Q: The target is RNA 2',3'-cyclic phosphodiesterase from Bacillaceae: MNEQHYFLSVPVSAEIKELYSKHLADLKKQYPFKQWPHPEDLHITLVFLGAVSTKKRQELIEQINQTLNSSGLSSFTLRIGGLNTFGNERSPRILWADVQGNLEKLHKLQREINGVCQNLDLRTDNRPYRPHMTIAKKWVGQMEFLLSDDPFTESFVEWDIPYFQLIEIHPKQSPKYKEIQRFNLGGE

The starting binder is a nanobody, numbered sequentially like the target: QVKLEESGGGLVQAGGSLRLSCAASGSIFRIEDIGWFRQAPGKEREFVADIDLFFGITYYADSVKGRFTIYRDNYKNTVYLQMNSLKPEDTAVYYCNASGPTGVYEYWGQGTQVTVSS

Predicted complex (target, then binder):
Amino acid sequence: MNEQHYFLSVPVSAEIKELYSKHLADLKKQYPFKQWPHPEDLHITLVFLGAVSTKKRQELIEQINQTLNSSGLSSFTLRIGGLNTFGNERSPRILWADVQGNLEKLHKLQREINGVCQNLDLRTDNRPYRPHMTIAKKWVGQMEFLLSDDPFTESFVEWDIPYFQLIEIHPKQSPKYKEIQRFNLGGE
Amino acid sequence: QVKLEESGGGLVQAGGSLRLSCAASGSIFRIEDIGWFRQAPGKEREFVADIDLFFGITYYADSVKGRFTIYRDNYKNTVYLQMNSLKPEDTAVYYCNASGPTGVYEYWGQGTQVTVSS
């Protein structure tokens, strides 16, 4: 029996989704990647969880809320940065946009929430957190990848992060990510 | 802490078949995708196929679609590439590649040689 898969995520603004949508056709022509997220699926992952039982999911929600009640976690501002890649330089696996702004608060949030997951014995990645917004996956071009056109570097789009989300993955749908819980961050 | 071990390469005549295997071990919870790239002499490393370990969704390069099939065993730790109707152009070193769900980290095998003679 397959269990549903989940991750914890901060949202991106409608302006970022519109920027992506505006340039999507041209980016696809210029950079032959196999997979391109639906605009509504754009996000910045905090913690990937994988398969999680209903009981553990309920425990996670309760513990996150307790942590928020007792922590100094508050809303913060991020800024989208330019494009870069993960993987092989000539055939990258991931094309992503950089995340800038209040990275100290983003890393604090990620660290606190990852700790909650670990205390519940959820298997999480303990390697350094590298925040990013995935633009495309799996280079399939015949020529080597070369980054030239970058509509994000000079956009200077900022947005506030007033909450983060628990996301359920529905891989046969588009958009495939469904918010099932929202966790508000303090306004101070 | 993910180790990938390939096997199944070799010499085959055009029109023949081979099956490559990639066994993953170690921190396998850190991987979402396992697949294959290949590099022919004097050419760039190119994508061949991959499979999503969580949902079983497969992807193929256009050059191999219909001839190659990627699949996993019931335990999801071994991924196979069935290569049918092989052509001399398929001659390359085939590398197993795995990546995690956020895409930040990836892993490579040592490679296995496939040679297709005409």

All structures and outcomes here are computed, not measured.

The first round is I57W, in the binder's CDR2, where isoleucine grazes target P171. Which binds more strongly, the variant or the starting design?

A: The starting design is predicted to, so it remains the incumbent. The variant cannot be placed reliably, so contacts offer no explanation.

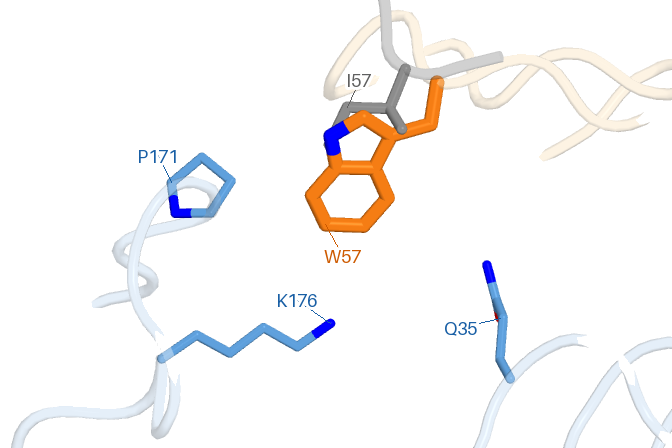
I57W near target Q35, P171 and K176, with the old side chain gray, the new one orange and target residues blue. Throughout, dashed lines are the polar contacts of just the one model drawn; only those that persist from model to model count as bonds in the text.

Q: In CDR3, binder V104 rests against target F86 and R130. Does V104W make a better or a worse binder?

A: A worse one, by prediction. Tryptophan keeps target F86 but trades R130 for R127 and P128. Binder E32 gains a salt bridge to target K137, while binder Y105 and Y107 lose hydrogen bonds to the target's P128 backbone and R127. The bulky ring probably displaces its neighbours.

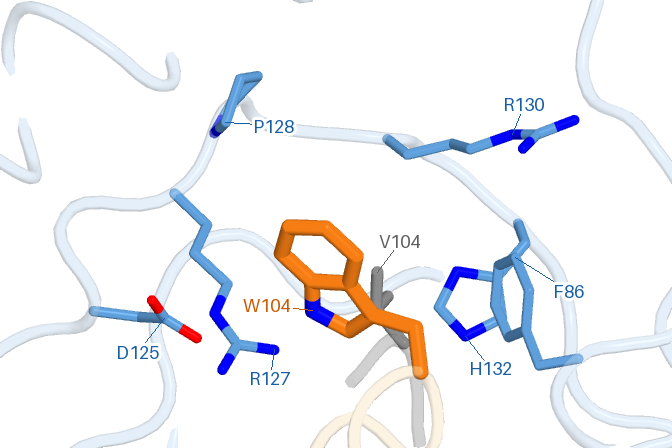
V104W with target F86, R127, P128 and R130.

Q: Binder Y59, in CDR2, lies against target K34 and Q35, hydrogen bonding to the latter. Is Y59L expected to increase affinity?

A: Yes, an increase is expected, and Y59L joins the incumbent. Leucine gives up that hydrogen bond but touches target K34, Q35 and now K138. The backbone of binder Y60 bonds to target K34, though binder E106 leaves target G87. A smaller side chain may nestle better among the lysines' hydrocarbon stems.

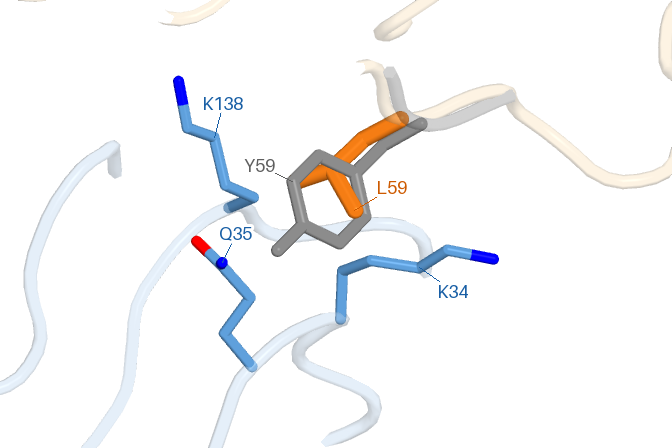
Y59L with target K34, Q35 and K138.

Q: Binder F54, also in CDR2, sits against target H5 and F48. Would F54S be worth keeping?

A: No, predicted binding declines sharply. No dependable model of the complex emerges, but small, polar serine presumably cannot replace a ring packed against aromatic partners.

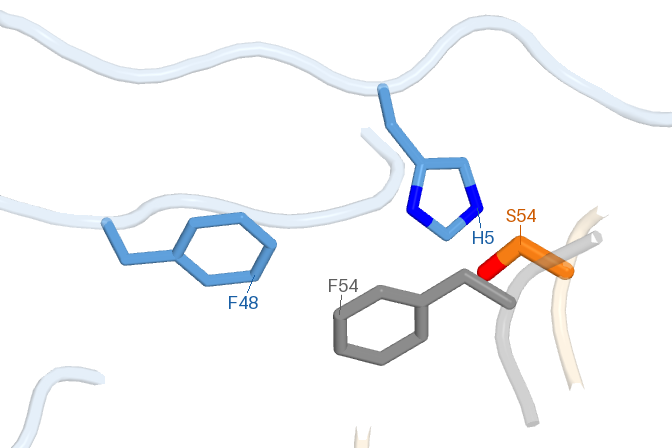
F54S with target H5 and F48.

Q: In CDR1, binder D33 forms a salt bridge with target K138. Should D33E be avoided?

A: No, it boosts modelled binding and is carried forward. Glutamate keeps the bridge, and binder R30 gains a hydrogen bond to target N126. The extra reach may let the charges pair more comfortably.

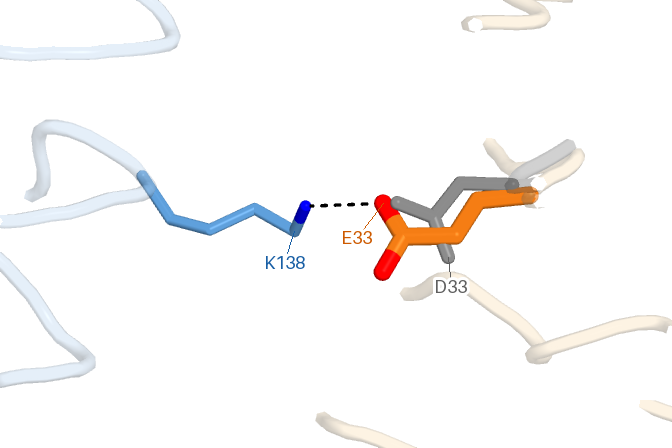
D33E with target K138.

Q: Binder F29, in CDR1, leans on target R123. Is F29Y an improvement over the incumbent?

A: No, it is predicted to be on par, so F29 stays. Tyrosine only brushes target R123, suggesting that this ring contact contributes little.

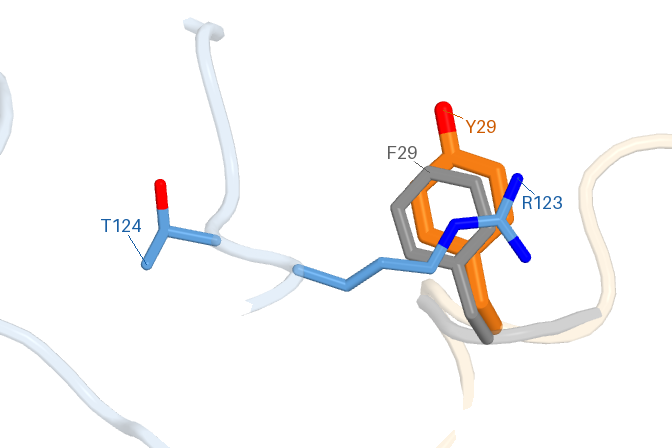
F29Y with target R123 and T124.

Q: Binder G100, in CDR3, has no lasting contact with the target. How does G100E rank against the incumbent?

A: It is predicted to bind far more strongly and becomes the incumbent. Glutamate forms a salt bridge with target R127, despite lying near the target's acidic D125. Binder E33 gains a salt bridge and N97 a hydrogen bond to target R93, which loses its bond to the backbone of binder G103. Binder F29 swaps packing against target R123 for a backbone hydrogen bond, and binder R30 releases target N126. The new charge pairs likely outweigh the losses.

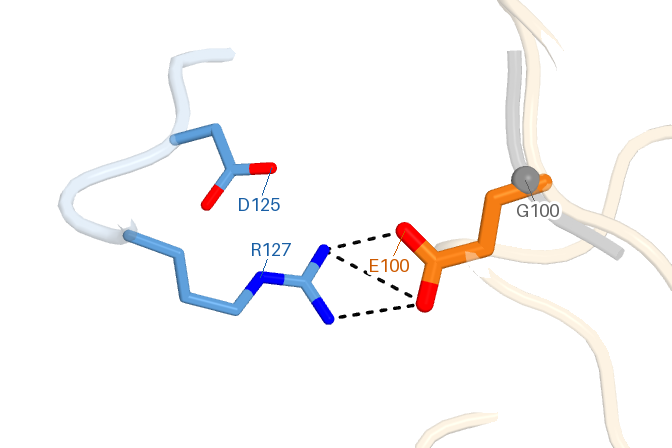
G100E with target D125 and R127.

Q: Binder G103, in the same loop, skims target F86 and I94. Does G103F make the binder better or worse?

A: Much worse, in the prediction. Phenylalanine lies against target D125 instead, and binder S99 no longer packs against target R93. There is probably no room for a ring where glycine sits, forcing the loop to shift.

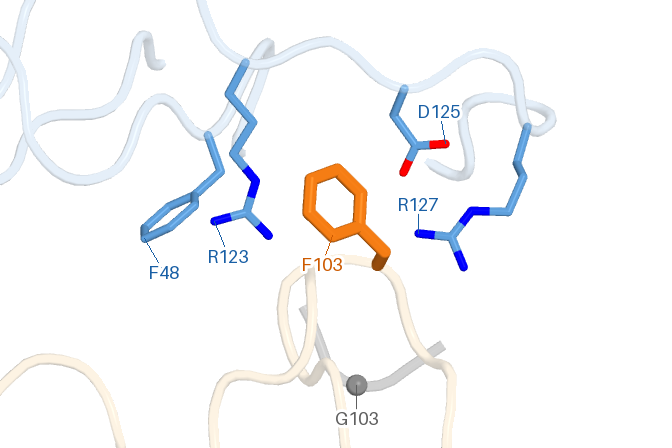
G103F, with the old binder laid onto the new pose, near target F48, R123, D125 and R127.

Q: Binder R30, in CDR1, forms a salt bridge with target D125 and lies along target R127 despite their shared charge. Is R30E expected to raise affinity?

A: No, a decrease is expected. Glutamate loses the bridge and hardly reaches target R127. Target R93 regains its bond to binder G103 but loses its polar links to binder E33, N97 and S99. Another acid near target D125 and binder E100 may make this patch too negative.

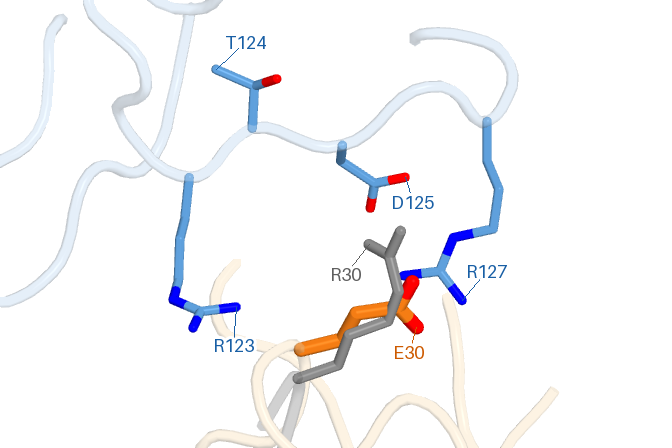
R30E with target R123, T124, D125 and R127.

Q: Binder P101, in CDR3, rests on target F48. Would P101M be worth adopting?

A: No, computed binding declines. Methionine still meets target F48, but binder E33 and N97 lose their links to target R93, and the contacts of binder F29 and R30 rearrange along target R123 to D125. Proline's rigidity may hold the loop in a useful shape.

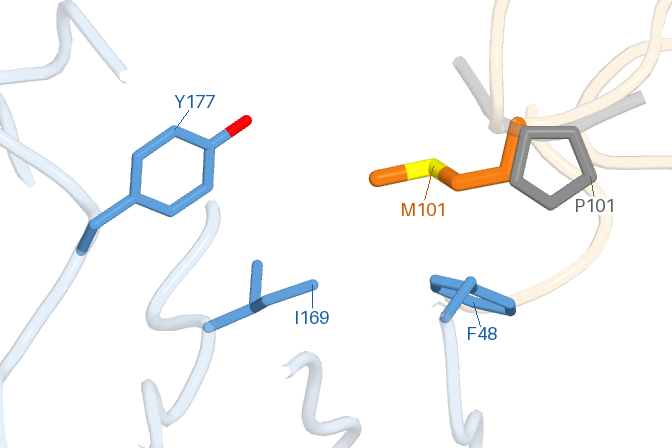
P101M with target F48, I169 and Y177.

Q: Its neighbour, binder T102, touches target T45 and makes a backbone hydrogen bond to target H132. Should T102G be avoided?

A: Not necessarily; it is predicted to be neutral, and the incumbent stands. Glycine loses the packing but keeps the backbone bond, which may be what matters here.

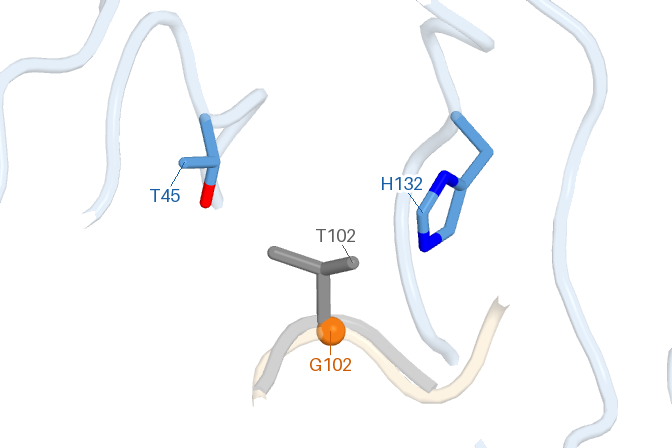
T102G with target T45 and H132.

Q: Binder Y105, in CDR3, lies against target R127. Does Y105W improve on the incumbent?

A: No, modelled binding is on par, so tyrosine stays. Tryptophan covers the same arginine, while binder R30 loses its packing there and binder N97 its bond to target R93. The larger ring seems to offer no net advantage.

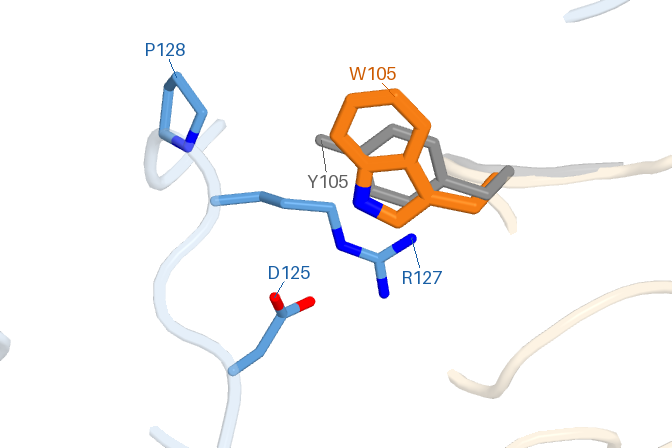
Y105W with target D125, R127 and P128.

Q: Y105R replaces that same tyrosine beside target R127. Which binds more strongly, variant or incumbent?

A: Neither; they are computed to be about equivalent, and the incumbent stays. Arginine still lies against target R127 and adds a salt bridge to target D125. Repulsion between the arginines may cancel that gain.

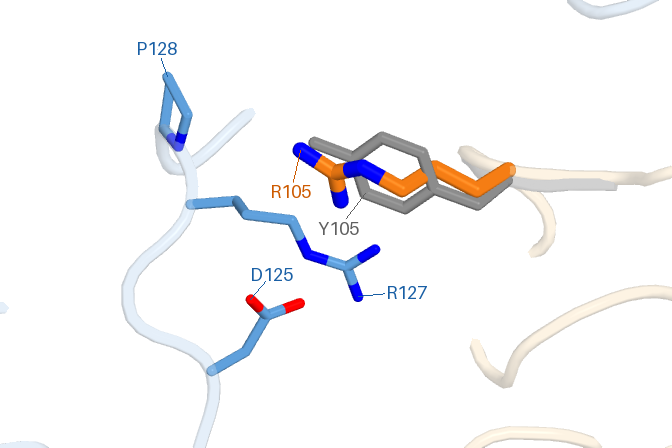
Y105R with target D125, R127 and P128.

Q: Binder Y107, in CDR3, now only grazes target R127. Is the binder better or worse with Y107F?

A: Neither; predicted binding stays comparable, and the replacement is not kept. Phenylalanine makes no persistent contact, while binder R30 trades packing against target R127 for a hydrogen bond to the target's T124 backbone. The hydroxyl appears dispensable in this incumbent.

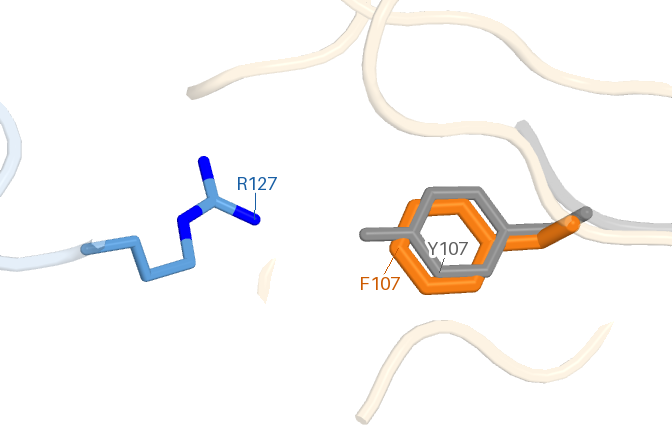
Y107F with target R127.

Q: Back at binder T102, which contacts target T45 and H132, is T102N expected to increase affinity?

A: No change is expected, so threonine stays. Asparagine keeps the packing and backbone bond and adds hydrogen bonds to both target residues. These may merely repay the cost of shedding water. As with glycine, the side chain seems to matter little.

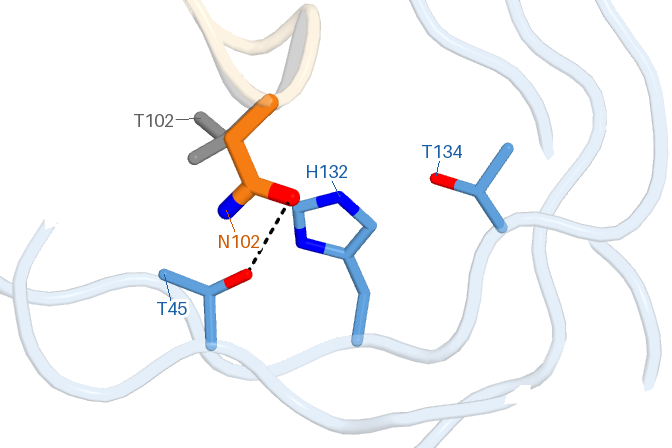
T102N with target T45, H132 and T134.

Q: Which design comes out best overall?

A: The one carrying D33E, Y59L and G100E, predicted to bind far more strongly than the start: QVKLEESGGGLVQAGGSLRLSCAASGSIFRIEEIGWFRQAPGKEREFVADIDLFFGITLYADSVKGRFTIYRDNYKNTVYLQMNSLKPEDTAVYYCNASEPTGVYEYWGQGTQVTVSS

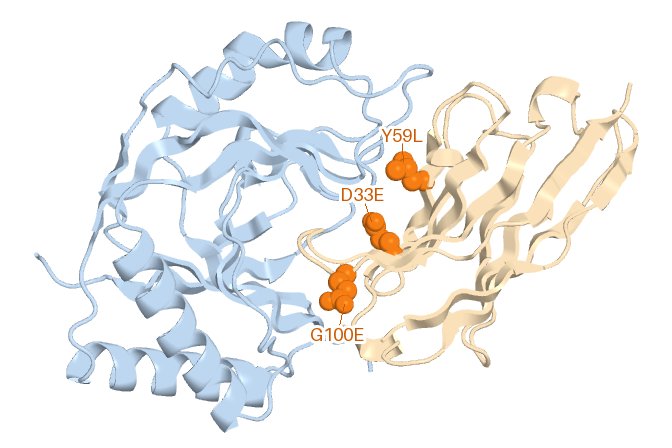
The whole final complex, with the target pale blue, the binder pale orange and side chains that differ from the start as orange spheres.

Q: What does this target want from a binder?

A: The predictions favor acids that reach its basic residues: binder E100 for target R127, and binder E33 for target R93 and K138. They also favor keeping binder R30 positive opposite target D125.

For packing, they favor moderate, nonpolar side chains: binder L59 against target K34, Q35 and K138, binder P101 on target F48, and binder V104 against target F86 and R130. The ring of binder F54 appears important beside target H5 and F48. Binder F47, D50 and F55 also sit in the modelled interface, but remain untested.

Binder positions 29, 102, 105 and 107 tolerate the replacements tried without predicted gain, even when new polar contacts form. The predictions argue against tryptophan at binder 57 or 104, methionine at 101 and glutamate at 30, and most strongly against serine at 54 or phenylalanine in place of glycine at 103.